# Substitutions in a nanobody against a Listeria grayi DUF4176 domain-containing protein

Target: MLTKDALPIGSIVYLKKSLKKIMITGRLIIDSEKEEQVVFDYSGCEYPKGVVDETILAFNQEDITDVRYRGYSDDDEEELIKRMMEWQEEELGLKQQEEASELEL

Starting nanobody, numbered sequentially along the chain: EVQLVESGGGTVQPGGSLRLSCEVSGTTDNILSVGWDRQAPGKQRELVATIYSKGKITYADSVKGRFAISRDKDKNTVYLEMNNLKPEDTAVYYCDVRQKISGTTIMRFSWGQGTQVTVSS

Computed backbone of the complex, before any changes:
């Protein structure tokens, strides 16, 4: 789930089960091909190849093992994160009990 | 890494048929689904059809009744039979694969290079 500390696009991270650097390309990724929506905190691609590859990853904060570089952020980024957090509260029902993780999987 | 090779595209007249093929090779562990997307000039890529590892099949509303997806497990190949083709079906068609990384919440989405389908009178 995204918070005020969400990684900006262009951030470089390592993920679980991989030694490859991943660049954050998007936040709040919705995969709706299942009967229920599955929401991911981030999307990313392999660094330094970038988005020219025919592969993207979707993942969550708990999949990140290290943050190598935090991307650019300004007032536009802060406003967008606020809107994304509002969407999460409205659509995902943050008022659900502490077992909300049970509902995500 | 998976490798996806599409074939079977071409030019047909309205009302015609084509069969697309997607050969899936490489690292095929934990595949959740294989399917087809398309992208017409100036439009966003859209999902067309998906076959899940458990056997469920889904279609976009715009192609239901005209397109059929199927799988040949022996050849690791997924097919899209396209019938009663219309000019609006003109697009580059991409094979797609979803894989889950075991022991994580990471999902890998992969696409092939695409095959052109053109429907023109």
């Amino acid at each position: 789930m995204l918070t005020k500390d969400a990684l900006p696009i262009g951030s470089i991270v390592y993920l679980k089960k991989s030694l490859k650097k991943i660049m954050i390309t998007g936040r709040l990724i919705i995969d709706s091909e299942k009967e229920e929506q599955v929401v991911f905190d981030y999307s990313g691609c392999e660094y330094p190849k970038g988005v020219v590859d025919e592969t993207i990853l979707a993942f969550n904060q708990e999949d990140i093992t290290d943050v190598r570089y935090r991307g650019y952020s300004d007032d536009d980024e802060e406003e967008l994160i606020k809107r994304m957090m509002e969407w999460q509260e409205e659509e995902l029902g943050l008022k659900q009990q502490e077992e909300a993780s049970e509902l995500e999987l | 890494e998976v490798q996806l090779v599409e074939s079977g595209g071409g030019t047909v007249q309205p009302g015609g048929s084509l069969r697309l093929s997607c050969e899936v090779s490489g690292t095929t562990d934990n595949i959740l689904s294989v399917g087809w997307d398309r992208q017409a000039p100036g439009k966003q890529r859209e999902l067309v059809a998906t076959i899940y590892s458990k056997g469920k099949i889904t279609y976009a509303d715009s192609v239901k009744g005209r397109f059929a997806i199927s799988r040949d497990k022996d050849k690791n190949t997924v097919y899209l039979e396209m019938n009663n083709l219309k000019p609006e079906d003109t697009a580059v068609y991409y094979c797609d694969v979803r894989q889950k990384i075991s022991g994580t919440t990471i999902m890998r989405f992969s696409w092939g290079q695409g095959t052109q389908v053109t429907v023109s009178s």

Nothing was measured in a laboratory; every structure and outcome here was a computational prediction.

## Design 1: p.Ser102Trp, p.Ile106Arg, p.Phe109Trp

All three sites lay in the binder's CDR3. Ser102 hydrogen-bonded to the target's Lys17 through a backbone group, and Ile106 packed against its Leu15 and Asp63. Phe109 rested on the target's Asp31 and Ala58 and paired backbones with Ile56.

Of the variant and the incumbent (the best design so far), the incumbent was by far the better predicted binder. The variant could not be placed reliably. Three enlarged side chains may have crowded the interface.

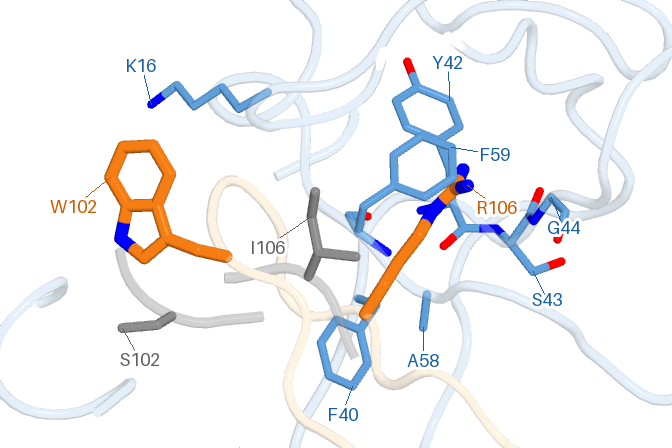
p.Ile106Arg and p.Ser102Trp, overlaid on the earlier pose near target Lys16, Phe40 and Phe59, with old side chains gray, new ones orange and target residues blue. Here and below, any dashes link polar atoms that lie close in one sampled model; only those that persist from model to model count as bonds in the text.

## Design 2: p.Lys56Arg, p.Ile101Leu, p.Arg108Met

Lys56 in CDR2 formed a salt bridge with the target's Glu35. In CDR3, Ile101 touched the target's Lys17, and Arg108 its Thr55 and Leu57.

Relative to the incumbent, these substitutions weakened the predicted association. Arg56 kept the bridge, but Leu101 lost steady contact and Met108 reached only Thr55. The reduced packing was a plausible cause.

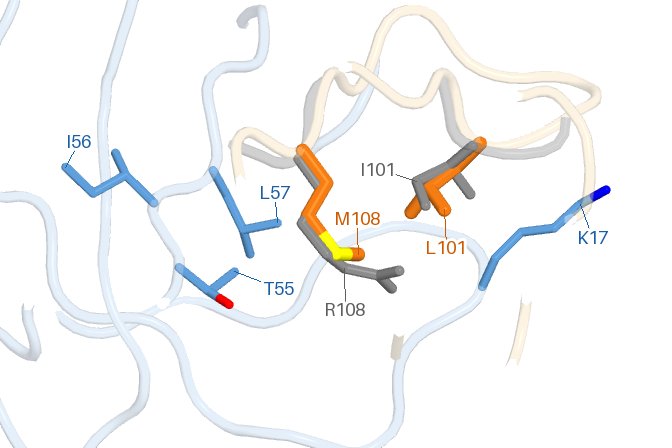
p.Arg108Met and p.Ile101Leu, with target Lys17, Thr55 and Leu57.

## Design 3: p.Arg98Ser, p.Gly103Tyr, p.Ile106Met

In CDR3, Arg98 made salt bridges with the target's Asp31 and Glu33. Gly103 grazed the target's Lys17, and Ile106 lay against its Leu15 and Asp63.

Modelled binding deteriorated sharply, and no dependable pose emerged. Serine could not replace arginine's charge pairing, though either accompanying substitution might also have done harm.

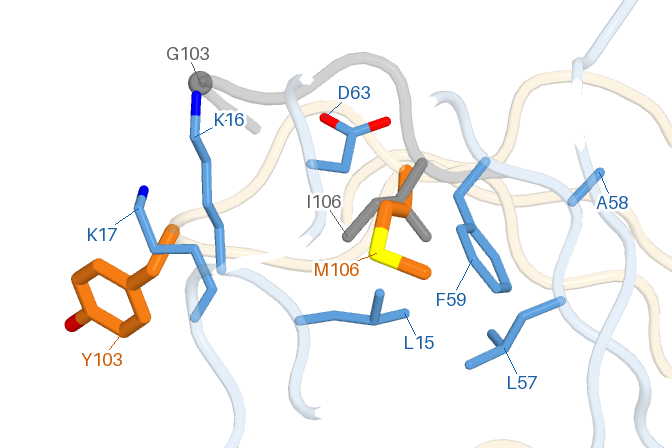
p.Ile106Met and p.Gly103Tyr, overlaid on the earlier pose near target Leu15, Lys17 and Asp63.

## Design 4: p.Arg108Val, p.Phe109Tyr, p.Ser110Tyr

These CDR3 neighbours ran along a target strand. Arg108 touched its Thr55 and Leu57, Phe109 paired with Ile56 while contacting Ala58 and nearby Asp31, and Ser110 skimmed Glu54 and Thr55.

The trio improved predicted affinity and became the incumbent. Val108 packed on Leu57 and Tyr110 on Thr55. Tyr109 kept the backbone pairing, packed against Ile56 and hydrogen-bonded to Asp31. Valine and tyrosine both suit strands, and a hydroxyl complements a carboxylate, but the credit could not be divided.

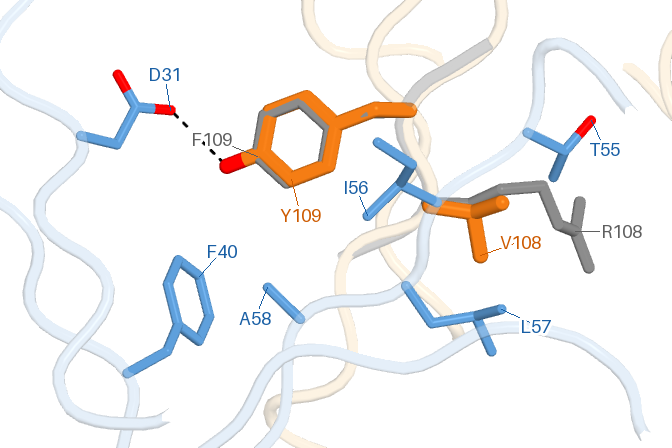
p.Phe109Tyr and p.Arg108Val, with target Asp31, Ile56 and Leu57.

## Design 5: p.Thr105Gly, p.Val108Arg, p.Tyr109Ile

Thr105 in CDR3 hydrogen-bonded to the target's Asn60 and Asp63. Val108 touched the target's Leu57, and Tyr109 its Asp31 and Ile56.

Here the substitutions greatly lowered computed binding. Arg108 regained Thr55, and binder Thr104 picked up the target's Lys17, but Gly105 and Ile109 kept only their backbone bonds. Losing both hydroxyl-bearing side chains probably outweighed the added packing.

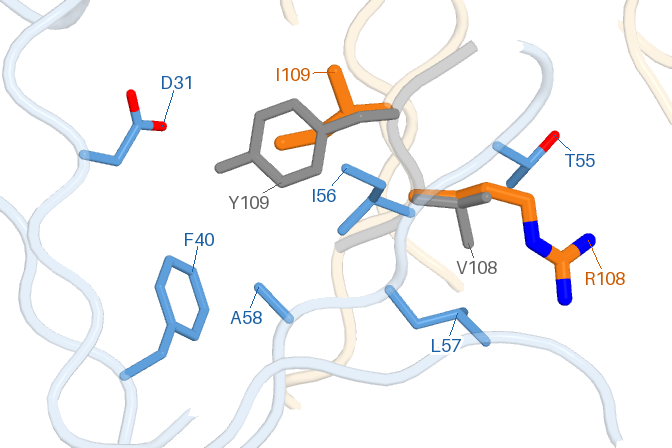
p.Tyr109Ile and p.Val108Arg, with target Asp31, Thr55, Ile56 and Leu57.

## Design 6: p.Thr105Asp, p.Ile106Asn, p.Tyr109Met

Thr105 bonded to the target's Asn60 and Asp63, Ile106 packed on its Leu15 and Asp63, and Tyr109 engaged its Asp31 and Ile56.

With these substitutions, the nanobody was expected to bind far less avidly. Its placement was uncertain. Asp105 may have repelled Asp63, while asparagine would have offered Leu15 a poor nonpolar partner.

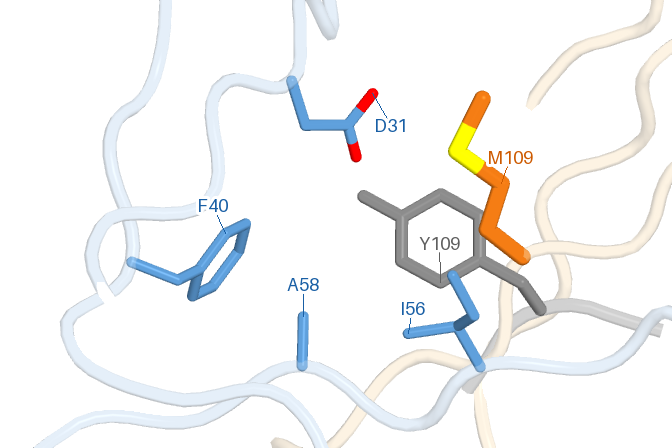
p.Tyr109Met, with target Asp31, Phe40 and Ile56.

## Design 7: p.Ile106Leu, p.Tyr109Leu, p.Tyr110Phe

Ile106 lay against the target's Leu15 and Asp63, Tyr109 against its Asp31 and Ile56, and Tyr110 against its Thr55.

Of the two designs, the incumbent was much the stronger predicted binder. The variant had no trustworthy pose. All three replacements could still pack, so side-chain shape or the lost bond to Asp31 may have mattered.

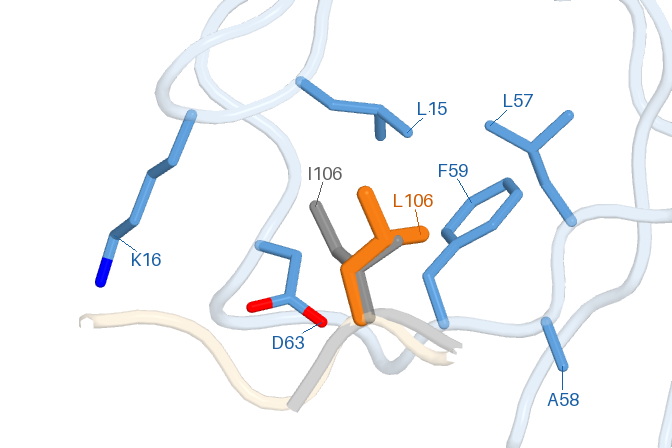
p.Ile106Leu, with target Leu15, Phe59 and Asp63.

## Design 8: p.Thr104Tyr, p.Thr105Gly, p.Tyr109Ile

Thr104 in CDR3 touched the target's Lys16. Thr105 hydrogen-bonded to the target's Asn60 and Asp63, and Tyr109 to its Asp31 and Ile56.

The set greatly weakened the modelled association, leaving the pose unresolved. It shared Gly105 and Ile109 with design 5, which again suggested that the missing side-chain bonds were costly.

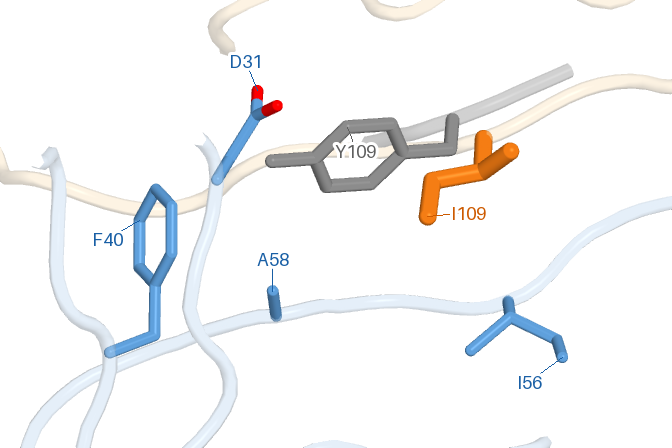
p.Tyr109Ile, with target Asp31, Ile56 and Ala58.

## Design 9: p.Arg98Phe, p.Thr105Leu

Arg98 paired with the target's acidic Asp31 and Glu33, and Thr105 bonded to its Asn60 and Asp63.

Against the incumbent, predicted binding deteriorated severely. No reliable complex was obtained. Nonpolar side chains would probably have left these polar target groups without partners.

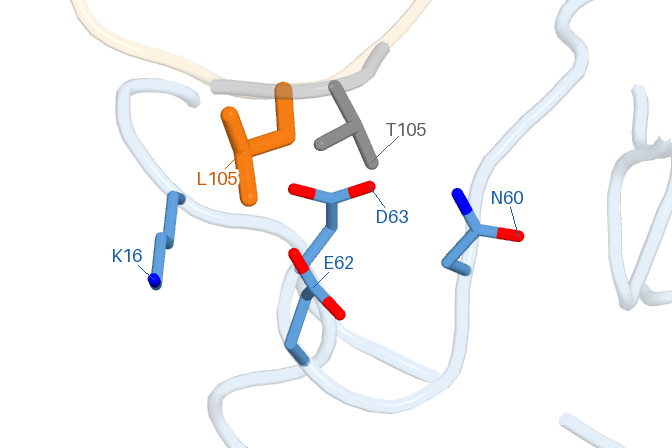
p.Thr105Leu, overlaid on the earlier pose near target Asn60, Glu62 and Asp63.

## Design 10: p.Tyr52Trp, p.Tyr110Arg

In the incumbent, Tyr52 of CDR2 only brushed the target's Glu33, while Tyr110 packed on its Thr55.

The pair improved computed affinity and was carried forward as the new incumbent. Trp52 packed against both Glu33 and Lys34, and Arg110 hydrogen-bonded to Thr55. The broader indole ring plausibly covered more of that target loop, and arginine's charge may have suited the acidic surroundings. Neither was tested alone.

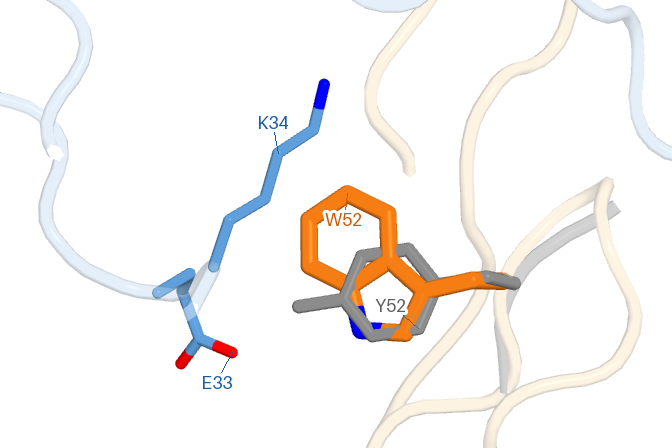
p.Tyr52Trp, with the old binder overlaid on the new pose beside target Glu33 and Lys34.

## Design 11: p.Ile31Lys, p.Trp52Tyr, p.Lys100Gly

Trp52 covered the target's Glu33 and Lys34. Neither Ile31 in CDR1 nor Lys100 in CDR3 made lasting contact.

These substitutions lowered predicted binding steeply. Tyr52 packed on and hydrogen-bonded to Glu33 but missed Lys34, and binder framework residue Leu47 lost its contact with Glu33. Lys31 and Gly100 stayed clear of the target. Since Tyr52 had served in earlier incumbents, altered loop conformations may also have contributed.

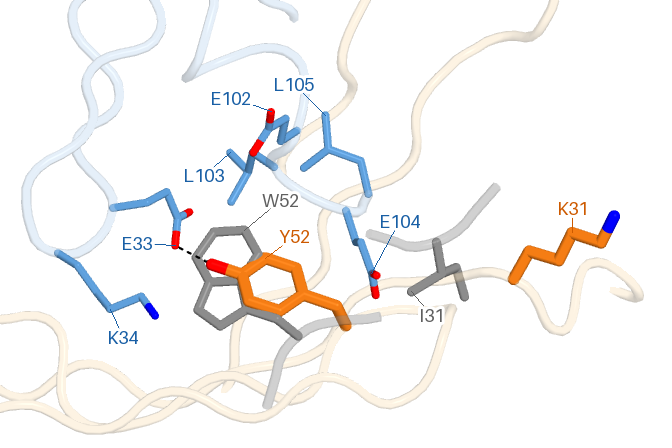
p.Trp52Tyr and p.Ile31Lys, with target Glu33, Lys34 and Glu102 to Leu105.

## Design 12: p.Ile31Lys, p.Ser53Ala, p.Tyr109Phe

Ile31 and CDR2's Ser53 had no steady target partners. Tyr109 both packed on and hydrogen-bonded to the target's Asp31 and Ile56.

The variant was expected to bind much less avidly. The pose shifted, and binder Arg98 stopped packing on the target's Glu33. Phe109 touched Asp31 and Ala58 and still paired with Ile56, but lacked the bond to Asp31. That loss may have hurt, although Lys31, shared with design 11, was also suspect. Positions 31 and 53 still made no steady contact.

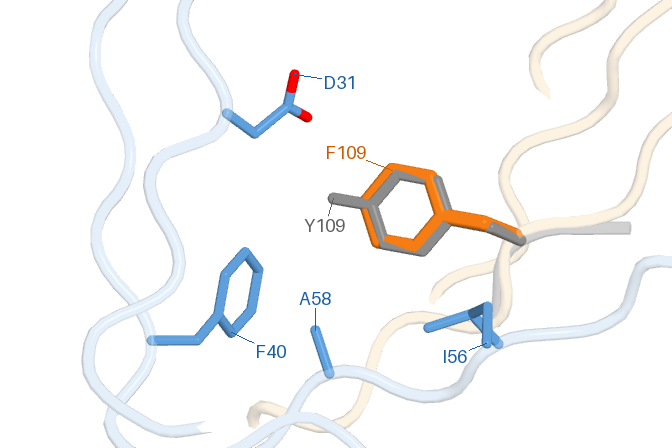
p.Tyr109Phe, with target Asp31, Ile56 and Ala58.

## Design 13: p.Thr50Ile, p.Lys100Met, p.Ser102Arg

Thr50 in CDR2 lightly touched the target's Glu33, Lys100 had no steady partner, and Ser102 made a backbone bond to the target's Lys17.

Of the pair, the incumbent was the far better modelled binder. Arg102 kept the bond, while Ile50 and Met100 lacked steady contacts. In a shifted pose, binder Met107 and Trp111 gained packing, but Leu47 and Arg98 lost theirs on Glu33, as did Ile101 on Lys17. The rearrangement apparently cost more than it supplied.

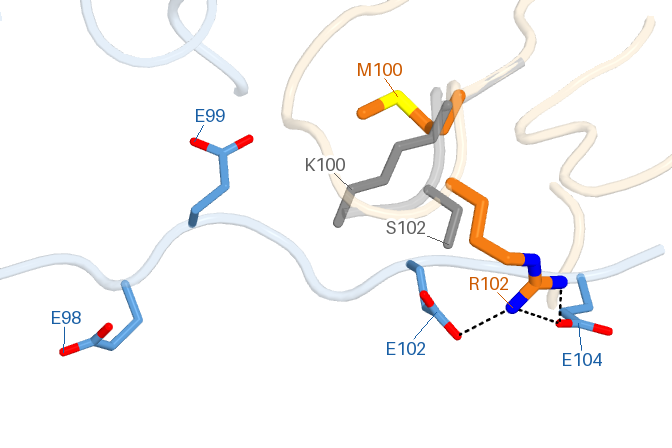
p.Ser102Arg and p.Lys100Met, with target Glu98, Glu99, Glu102 and Glu104.

## Design 14: p.Met107Gln, p.Arg110Asn

Met107 in CDR3 packed on the target's Phe40 and paired backbones with its Ala58. Arg110 hydrogen-bonded to the target's Thr55.

Relative to the incumbent, the predicted association weakened. Both new residues preserved those contacts and Asn110 added packing on Thr55, although binder Tyr109 no longer packed on Asp31. The contacts explained little. Placing a polar amide against Phe40, or removing a positive charge, may have been unfavorable.

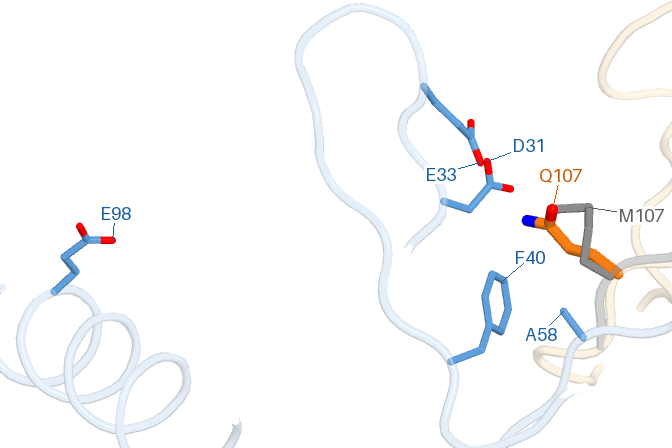
p.Met107Gln, with target Asp31, Phe40 and Ala58.

## Design 15: p.Thr28Ile, p.Ile31Ser

Both residues lay in CDR1, without steady target contacts.

Computed binding deteriorated. The replacements made no steady contacts either, so the interface offered no explanation. An indirect effect on loop shape was possible.

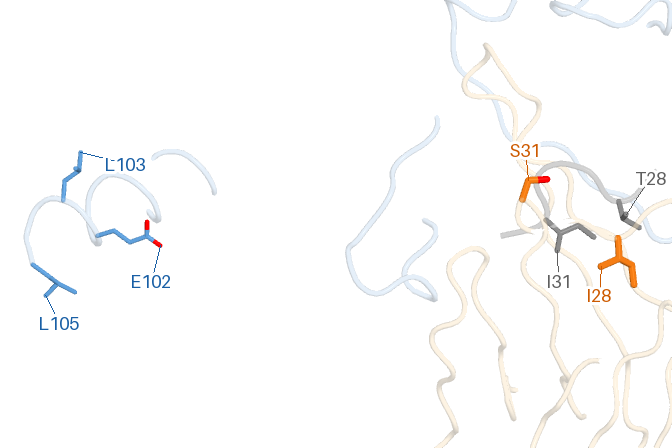
p.Ile31Ser and p.Thr28Ile, with target Glu102, Leu103 and Leu105.

## Design 16: p.Asn30Ser, p.Lys54Arg, p.Tyr109Leu

Asn30 in CDR1 and Lys54 in CDR2 had no lasting target contacts, whereas Tyr109 engaged the target's Asp31 and Ile56.

The combination weakened predicted affinity. Ser30 and Arg54 remained unengaged, Leu109 kept only the backbone pairing with Ile56, and binder Leu47 lost the target's Glu33. Removing tyrosine's ring and hydroxyl was the likeliest cause.

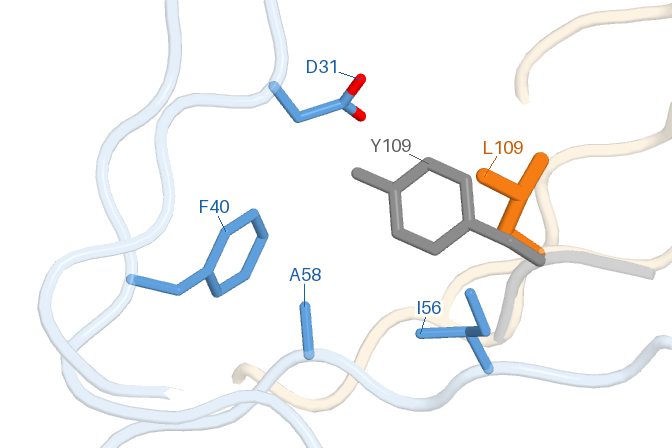
p.Tyr109Leu, with target Asp31, Phe40 and Ile56.

## The best design

Design 10 was the best overall, with a confidently modelled interface and better predicted binding than the start. It carried p.Tyr52Trp, p.Arg108Val, p.Phe109Tyr and p.Ser110Arg.

Final sequence: EVQLVESGGGTVQPGGSLRLSCEVSGTTDNILSVGWDRQAPGKQRELVATIWSKGKITYADSVKGRFAISRDKDKNTVYLEMNNLKPEDTAVYYCDVRQKISGTTIMVYRWGQGTQVTVSS

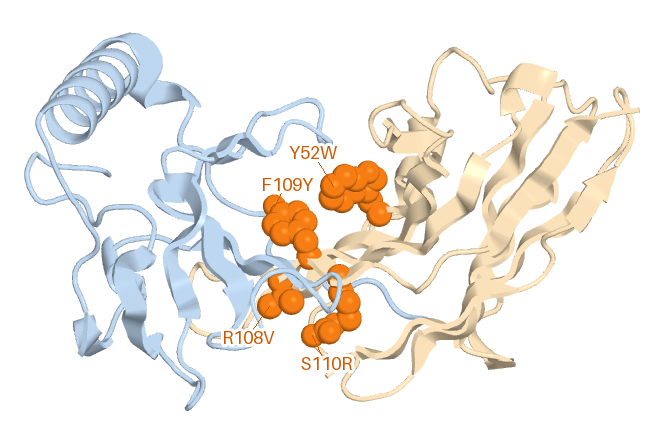
The final complex, with the target pale blue, the binder pale orange and side chains differing from the start as orange spheres.

## What the predictions favored

The predictions favored a CDR3 running along a target strand, with binder Met107, Tyr109 and framework Trp111 pairing backbones with Ala58, Ile56 and Glu54. Nonpolar side chains suited binder positions 106 and 107: isoleucine against the target's Leu15 and Phe59, and methionine against its Phe40. Valine at 108 accompanied a gain, though it had no steady contact in the final model.

The target's polar groups appeared to want complementary partners. Binder Arg98 and Tyr109 met Asp31, Lys56 met Glu35, Thr105 met Asn60 and Asp63, and Arg110 met Thr55. A broad aromatic ring at binder position 52 covered the target's Glu33 and Lys34.

The predictions argued against replacing binder Arg98, Thr105, Ile106 or Tyr109, and against assuming that residues without contacts, such as Ile31, were free to change. Because every design combined substitutions, these preferences remained inferences.